Scientist: The target is the DinB-like domain-containing protein from Cytophagaceae. Its sequence is: MLNDTRLLADHLAQVHDLVDSPAFDRNSPDNGPWKTEFAQLISRVHSLLLLADLIDKRVDFRQGVGVNGKVQDITSLVNWMHDRMPAVSSEPAEQLPGNRLNRYFNAGTGRFANGCLFTVEFDSELAFFIDDQRIYLNRQIRRAVSEAEEAIQSHARHNL
The starting binder is: MSEFKREIKRKLEELFASLDLGSMSEEEILEVVKDFLDEILEGYYVTAILVHGRKLPVFIEDEEGEEITVNVEFKR

Backbone model:
């Protein structure tokens, strides 16, 4: 992909289409395609961040990231969500008692089914959760895509 | 618009009328609402409840994973 300008451009276009998907609008239906669209978005952003890491331009900001032993920056957060997505996307059996995949448009204090409290910080920002991990569409996903795209395109220019 | 959403909304409004919400913290409201919904819901799972000012969106799943959001505001 790095050595194929057309494949890279196609991948970036797909990422931008997903980030801008109407499935993520505030008025989208509860049972609309947003879960499927989000799974695809995380997969594509995961691949993009992996490419940035491969060229030593890892996207590593921590703003809004719930840092723990396995999640240290936006790249590891997206990696973690990517790895969890198959379990979240499997049949909704009662053997998965944690918080699955949810979205929130309002700031506030909340409580998950397992009793854990959580916070959404911004009213105008879509927040996604898998279990207790949060990712914001604009502040985190769009920013990560923008930083990775700049790094990869700069690398492509220097390796003619 | 579903009859289910209207019924849950109505029951929560009745619960709120019985409480002194002005004296309760957000954590206390979350606990009372969660306990109430766990008691009255059959075949549904409350996945989360959020409090923001006077708004209380409740997030519910059925056993098939179908997502339902019930948006309630605090009533006087």
């Amino acid at each position: 992909m790095l050595n194929d300008t057309r494949l890279l451009a196609d991948h970036l276009a797909q990422v931008h289409d997903l980030v801008d998907s109407p499935a993520f609008d505030r008025n989208s239906p509860d049972n609309g395609p947003w879960k499927t669209e989000f799974a695809q978005l995380i997969s594509r952003v995961h691949s993009l961040l992996l490419l940035a890491d491969l060229i030593d331009k890892r996207v590593d900001f921590r703003q809004g990231v719930g840092v723990n032993g396995k999640v240290q920056d936006i790249t590891s957060l997206v990696n973690w969500m990517h790895d969890r997505m198959p379990a979240v996307s499997s049949e909704p059996a009662e053997q998965l008692p944690g918080n699955r995949l949810n979205r929130y448009f309002n700031a506030g204090t909340g409580r998950f089914a397992n009793g854990c409290l959580f916070t959404v910080e911004f009213d105008s920002e879509l927040a996604f959760f898998i279990d207790d991990q949060r990712i914001y569409l604009n502040r985190q996903i769009r920013r990560a895509v923008s930083e990775a795209e700049e790094a990869i395109q700069s690398h492509a220019r220097h390796n003619l | 618009m579903s009859e289910f959403k209207r019924e849950i909304k109505r029951k929560l409004e009745e619960l709120f009328a019985s409480l002194d919400l002005g004296s309760m913290s957000e954590e206390e409201i979350l606990e009372v609402v969660k306990d109430f919904l766990d008691e009255i819901l059959e075949g549904y799972y409350v996945t989360a409840i959020l409090v923001h000012g006077r708004k209380l969106p409740v997030f519910i799943e059925d056993e098939e994973g179908e997502e339902i959001t019930v948006n309630v505001e605090f009533k006087r």

Colleague: Every effect we discuss comes from a computed score on a modelled structure, and no experiment has confirmed any of it.

Scientist: The first mutation is K34A, on helix 2 of the binder. What does Lys34 touch, and does the mutant represent an improvement in predicted binding?

Colleague: The starting design gives no reliable modelled complex, so Lys34 has no contacts we can trust. As for the mutant, yes: a large predicted improvement, and it becomes the best design so far. A dependable complex now appears, with the binder's Ala34 against the target's Arg111. A likely reason is charge: lysine and arginine are both positive and would repel each other, while alanine is small and neutral.

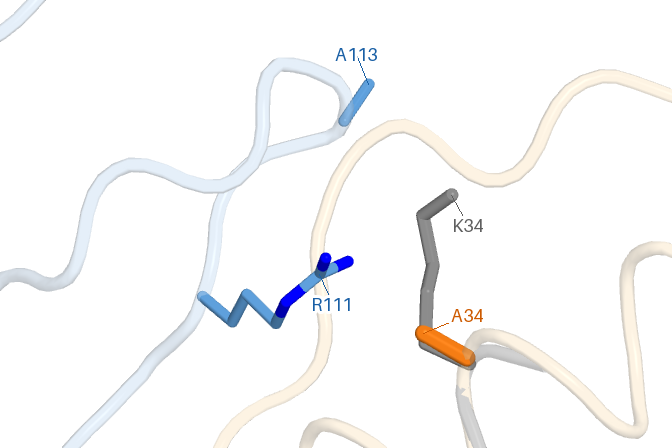
Close-up of K34A, with the old side chain in gray, the new one in orange and the target's Arg111 and Ala113 in blue. Each close-up shows one of several predicted models, with close polar atoms joined by dashes; some don't hold up in repeat predictions, and the text doesn't count them.

Scientist: Next is I68H, on strand 3. Ile68 makes only a slight contact with the target's Asp30. If this were the only difference from the best design so far, would predicted binding remain the same?

Colleague: Yes, it is predicted to stay about the same, so the K34A design is kept. His68 touches Asp30 just as lightly. Elsewhere, the binder's His52 gains a hydrogen bond to the backbone of the target's Ala107, while the binder's Glu67 loses its contact with Asp30. Position 68 probably sits too far out on the edge for its chemistry to matter much.

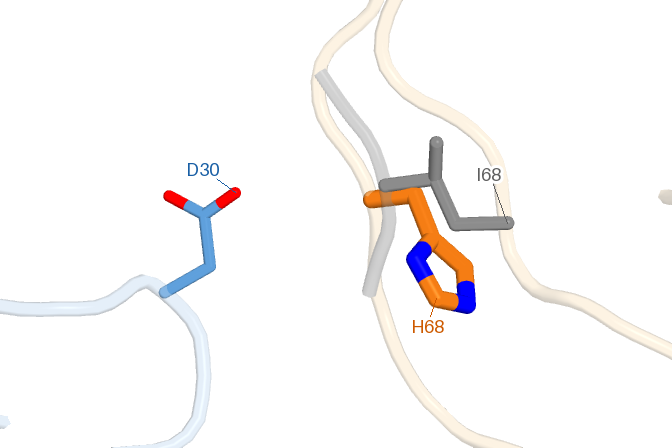
Close-up of I68H near the target's Asp30.

Scientist: Now a double mutant, E26Q/L30S, both on helix 2. Glu26 hydrogen-bonds to the target's Thr109, and Leu30 lies against Thr109, Gly110 and Arg111. Could the pair boost the binder's hold on the target?

Colleague: No, it likely reduces binding, and by a lot: the model no longer settles on a reliable complex. The K34A design stays. Serine gives up most of leucine's greasy surface, which may be part of the reason, but the two mutations came together and this result can't divide the blame.

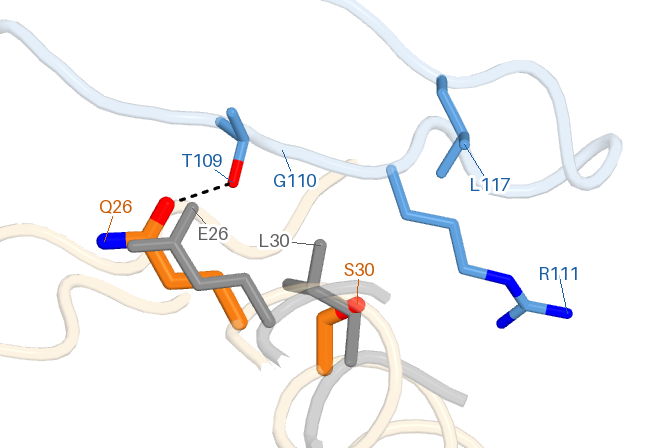
Close-up of E26Q/L30S, with the target's Thr109, Gly110, Arg111 and Leu117.

Scientist: F59A is on strand 2, where Phe59 rests against the target's Tyr104. I'm worried it might wreck binding. Should I be?

Colleague: Yes, binding is predicted to worsen greatly, and the modelled complex is lost again. The best design so far keeps Phe59. Alanine has neither the size nor the aromatic ring to cover Tyr104, which is the probable cause.

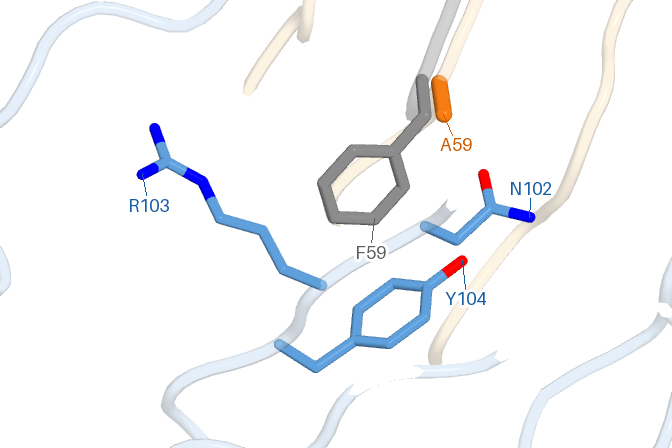
Close-up of F59A, with the target's Asn102, Arg103 and Tyr104.

Scientist: Back to helix 2 with L30F. Leu30 still covers Thr109, Gly110 and Arg111 of the target. In predicted binding, is this mutant an upgrade or a downgrade?

Colleague: A downgrade, and a large one in the predictions, with no dependable complex to inspect. Leu30 stays. Phenylalanine is greasy too, so lost hydrophobicity is an unlikely culprit; the ring may simply be too big for the space.

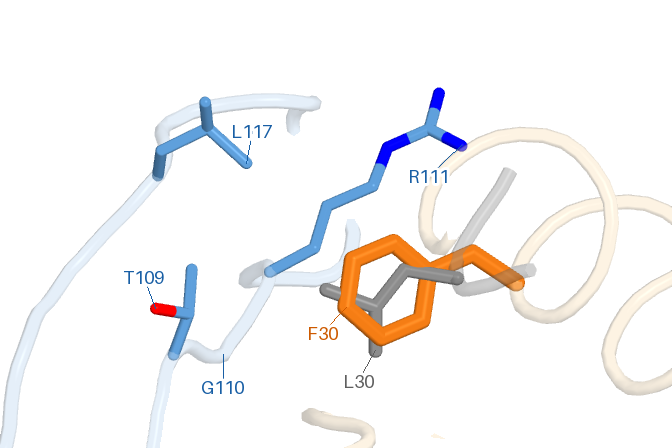
Close-up of L30F, with the target's Thr109, Gly110, Arg111 and Leu117.

Scientist: Then E26D/I68V. Glu26 hydrogen-bonds to the target's Thr109, and Ile68 grazes Asp30. Is predicted binding lower or higher with both mutations?

Colleague: Neither; it is predicted to be essentially the same, and the K34A design remains the base. Asp26 now only brushes Thr109, and Val68 touches Asp30 as lightly as isoleucine did. The binder's Glu66 and Glu67 lose contacts with the target's Asn31 and Asp30, while His52 gains its hydrogen bond to the backbone of Ala107. Aspartate keeps the negative charge but is shorter, which could explain its weaker reach.

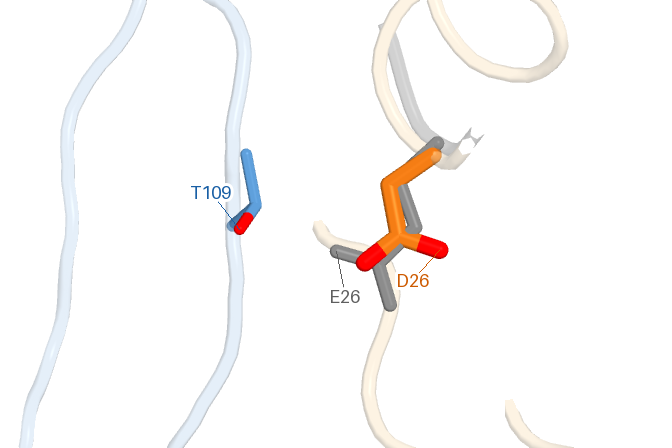
Close-up of E26D near the target's Thr109.

Scientist: V51N/F59V is another pair. Val51, on strand 1, forms a backbone-to-backbone hydrogen bond with the target's Thr109, and Phe59 lies on Tyr104. Does this mutant represent an improvement in predicted binding?

Colleague: No, a large predicted regression, and the modelled complex falls apart. The best design so far is unchanged. Valine lacks the aromatic ring that Phe59 offers Tyr104, which may contribute, but the pair doesn't tell us how much each mutation costs.

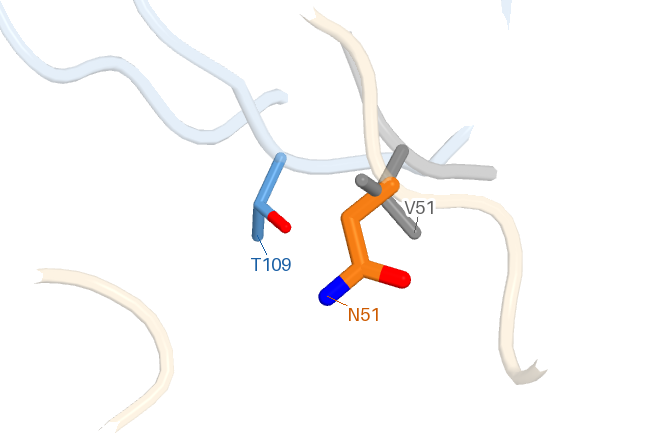
Close-up of V51N near the target's Thr109.

Scientist: H52F is also on strand 1, where His52 sits against the target's Ala107. If it were the only difference from the best design so far, would predicted binding remain the same?

Colleague: No, it is predicted to decrease, plainly though not catastrophically, so His52 stays. Phe52 actually touches more, reaching both Asn106 and Ala107, while the binder's Leu50 loses Asn106. Phenylalanine's side chain can't hydrogen-bond as histidine's can, and that may count beside this polar loop.

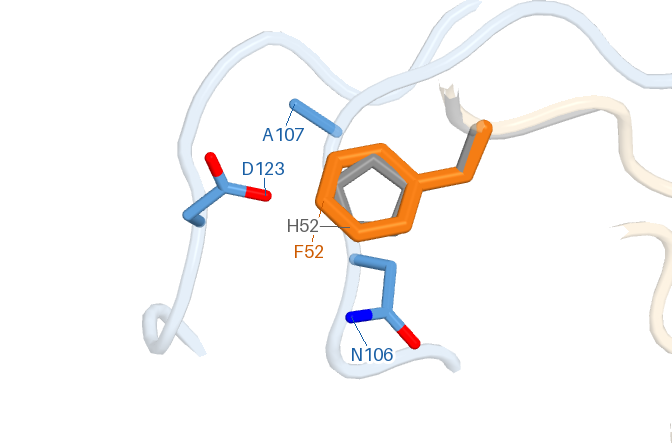
Close-up of H52F, with the target's Asn106, Ala107 and Asp123.

Scientist: Take A48V, on the same strand. Ala48 touches Tyr104, Phe112 and Phe118 of the target. Could it boost the binder's predicted hold?

Colleague: No, it likely reduces binding severely, and no trustworthy complex remains. Ala48 is kept. The contacts don't explain this one: valine is a modest, greasy replacement in greasy surroundings.

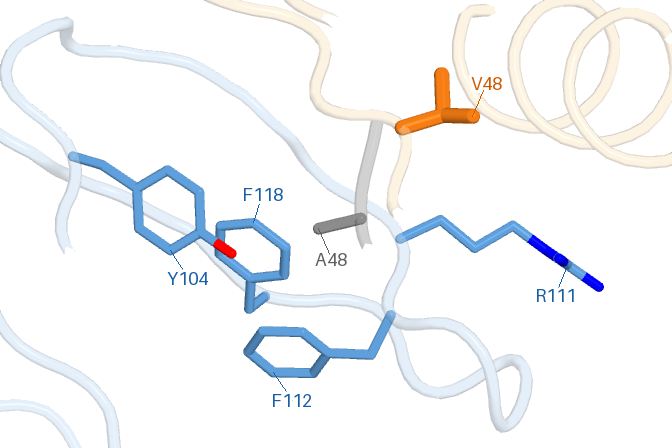
Close-up of A48V laid onto the earlier design's pose, with the target's Tyr104, Arg111, Phe112 and Phe118.

Scientist: L30T returns to the leucine that covers Thr109, Gly110 and Arg111. I'm worried it might wreck binding. Should I be?

Colleague: Yes, binding is predicted to worsen, though the complex survives in the model. Leu30 stays. Thr30 touches only Arg111, adding a hydrogen bond there. The binder's Ala34 loses Arg111 and its Tyr45 loses Ala113, while His52 gains the backbone of Ala107. Threonine is smaller and more polar than leucine, so the new hydrogen bond probably doesn't repay the lost greasy cover.

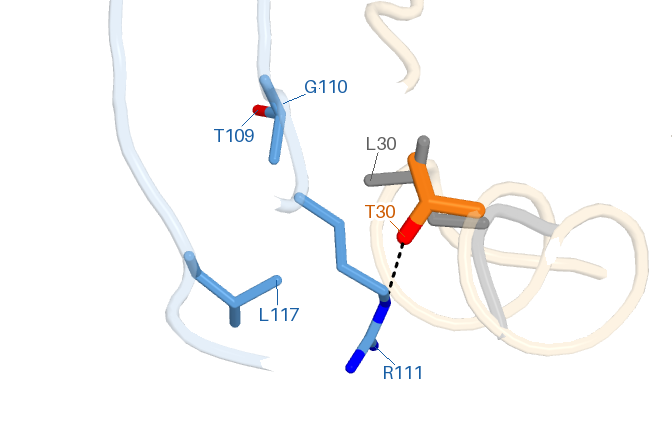
Close-up of L30T, with the target's Thr109, Gly110, Arg111 and Leu117.

Scientist: A48M/L50V changes two strand 1 positions at once. Ala48 touches Tyr104, Phe112 and Phe118; Leu50 touches Asn106, Gly108, Thr109 and Phe118. Upgrade or downgrade?

Colleague: A plain upgrade by prediction, and the new best design so far. Met48 reaches Asn102, Phe112, Phe118 and Phe129, while Val50 meets Tyr104, Gly108 and Phe118. The binder's Thr47 gains a hydrogen bond to Asn102, His52 one to the backbone of Ala107, and Pro57 a contact with Tyr104; Glu67 and Thr69 let go of Asp30. Methionine's longer greasy chain plausibly helps among the phenylalanines, but the credit belongs to the pair.

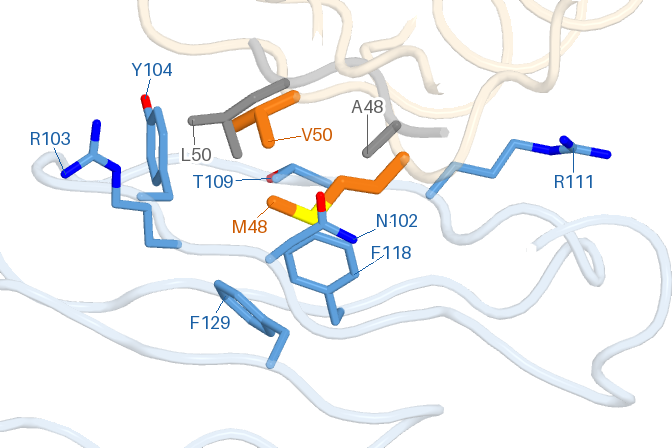
Close-up of A48M/L50V, with target residues including Asn102, Tyr104, Thr109, Phe118 and Phe129.

Scientist: On that new base comes E66D, on strand 3. Glu66 has only a faint contact with the target's Asn31. Is predicted binding lower or higher afterwards?

Colleague: Neither; essentially the same in the predictions, so the A48M/L50V design stays. That is despite added contacts: Asp66 hydrogen-bonds to Asn31, the binder's Lys5 forms a salt bridge with Asp30, and its Glu67 reaches the target's Trp34. Perhaps polar contacts at this edge add little overall.

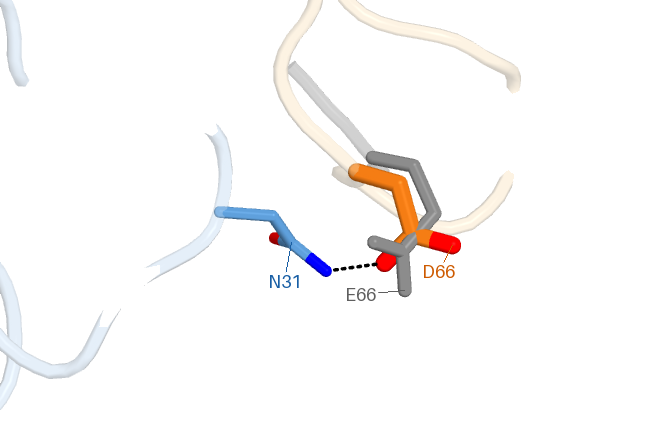
Close-up of E66D near the target's Asn31.

Scientist: L30M/E66K spans both regions. Leu30 covers Thr109, Gly110 and Arg111, and Glu66 lightly touches Asn31. Does the mutant represent an improvement in predicted binding?

Colleague: No; predicted binding is neither better nor worse, and the best design so far is unchanged. Met30 covers the same three residues, and Lys66 rests on Asn31. The binder's Lys5 pairs with Asp30 and its Glu67 gains Asn31, but Ala34 loses Arg111. Methionine is greasy and close to leucine in size, which fits the unchanged contacts.

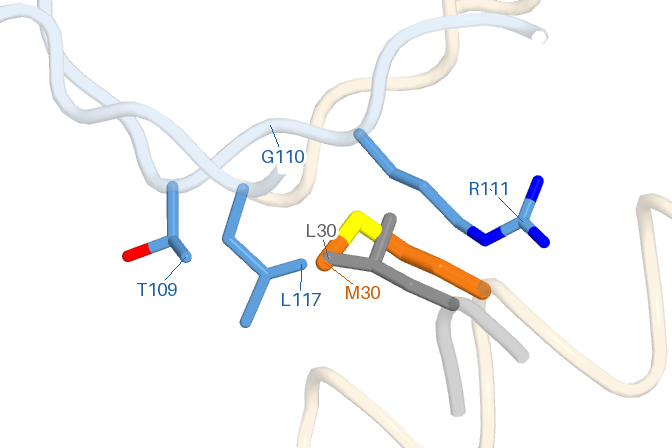
Close-up of L30M, with the target's Thr109, Gly110, Arg111 and Leu117.

Scientist: T47I is on strand 1. Thr47 hydrogen-bonds to the target's Asn102 and pairs backbone to backbone with Ala113. If this were the only difference from the best design so far, would predicted binding remain the same?

Colleague: No, it is predicted to increase plainly, and this mutant becomes the best design so far. Ile47 keeps the backbone pairing but loses the bond to Asn102. The binder's Met48, Pro57 and Glu61 also lose contacts, with Phe129, Tyr104 and Arg100 respectively. Nothing in the contacts accounts for the gain.

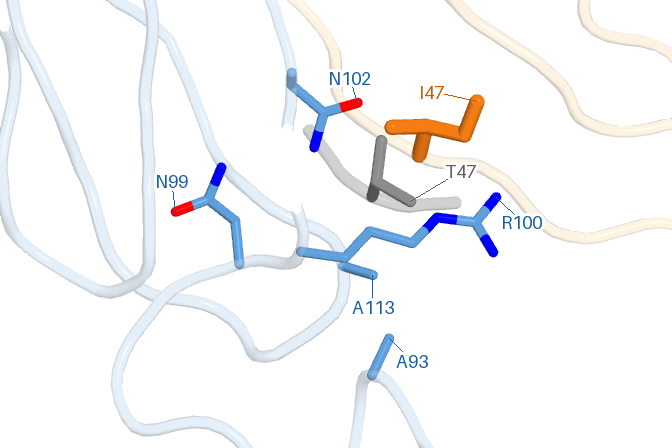
Close-up of T47I, with the target's Ala93, Asn99, Arg100, Asn102 and Ala113.

Scientist: Then V50T, where Val50 lies against Tyr104 and Gly108. Could it boost the binder's predicted hold?

Colleague: No, it likely reduces binding by a wide margin, so Val50 stays. Thr50 touches Tyr104 and Gly110 instead, while the binder's His52 loses Ala107 and its Phe59 loses Tyr104. Threonine is about valine's size but more polar, so a hydroxyl in a greasy spot is the likely problem.

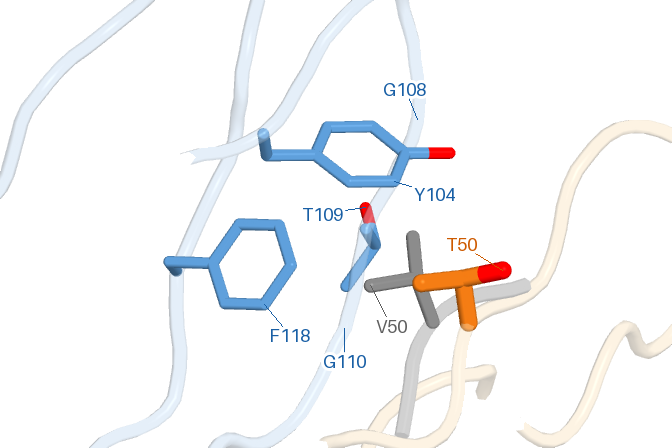
Close-up of V50T, with the target's Tyr104, Gly108, Thr109, Gly110 and Phe118.

Scientist: R54N falls in a loop, and Arg54 has no steady contact with the target. I'm worried it might wreck binding. Should I be?

Colleague: No, it is predicted to leave binding alone. Asn54 makes no steady contact either, which probably explains why losing the charge hardly matters. The T47I design remains the best so far.

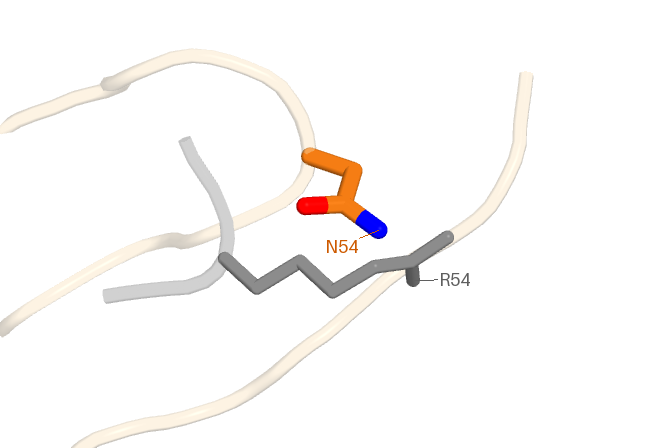
Close-up of R54N, with no target residue close enough to be drawn.

Scientist: And L30V, with Leu30 still over Thr109, Gly110 and Arg111: upgrade or downgrade?

Colleague: Neither; a sideways move in the predictions, so Leu30 is retained. Val30 keeps Gly110 and Arg111 but gives up Thr109. It is smaller than leucine yet still greasy, which may be enough here.

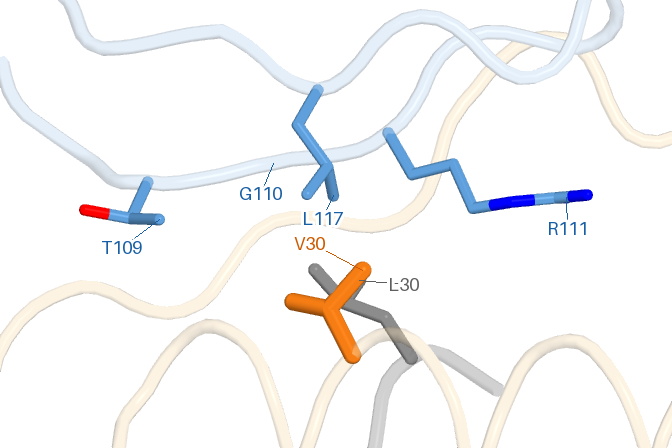
Close-up of L30V, with the target's Thr109, Gly110, Arg111 and Leu117.

Scientist: So which design finishes on top?

Colleague: The T47I mutant, which also carries K34A, A48M and L50V. It is predicted to be far better than the start, with a confident modelled interface. Its sequence is: MSEFKREIKRKLEELFASLDLGSMSEEEILEVVADFLDEILEGYYVIMIVVHGRKLPVFIEDEEGEEITVNVEFKR

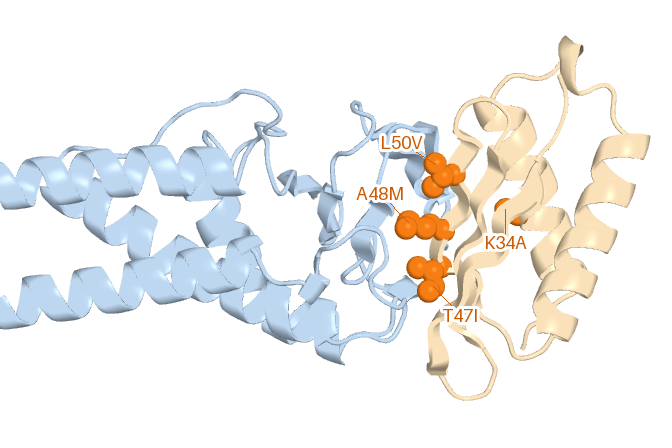
The whole final complex, with the target in pale blue, the binder in pale orange and the side chains that differ from the start as orange spheres.

Scientist: What does this target want from a binder, then?

Colleague: The predictions favor two surfaces working together. On strand 1, binder residues 47, 49 and 51 pair backbone to backbone with the target's Ala113, Arg111 and Thr109. Between them, position 50 favors a greasy side chain: valine works, threonine does not. Position 48 accepts methionine, at least alongside L50V, but not valine in the earlier background. Isoleucine beats threonine at 47, for reasons the contacts don't show. Histidine is favored over phenylalanine at 52, and in the final model it hydrogen-bonds to Asp123.

On helix 2, position 30 wants a mid-sized greasy residue: leucine or valine, and probably methionine, which was tried only with E66K. Phenylalanine and threonine are predicted to hurt. Near Arg111, small, neutral Ala34 is favored over lysine, and Glu31 forms a salt bridge with that arginine, though position 31 was never varied. Glu26 bonds to Thr109, but aspartate seems tolerable there, judging from a double mutant. On strand 2, keep Phe59 against Tyr104; alanine is predicted to be very costly.

Positions 54, 66 and 68 look permissive, so changes there are unlikely to gain much. Above all, avoid positive charge facing Arg111 and polar swaps in the greasy patch around Tyr104 and Phe118, and don't judge a mutation by its number of contacts alone.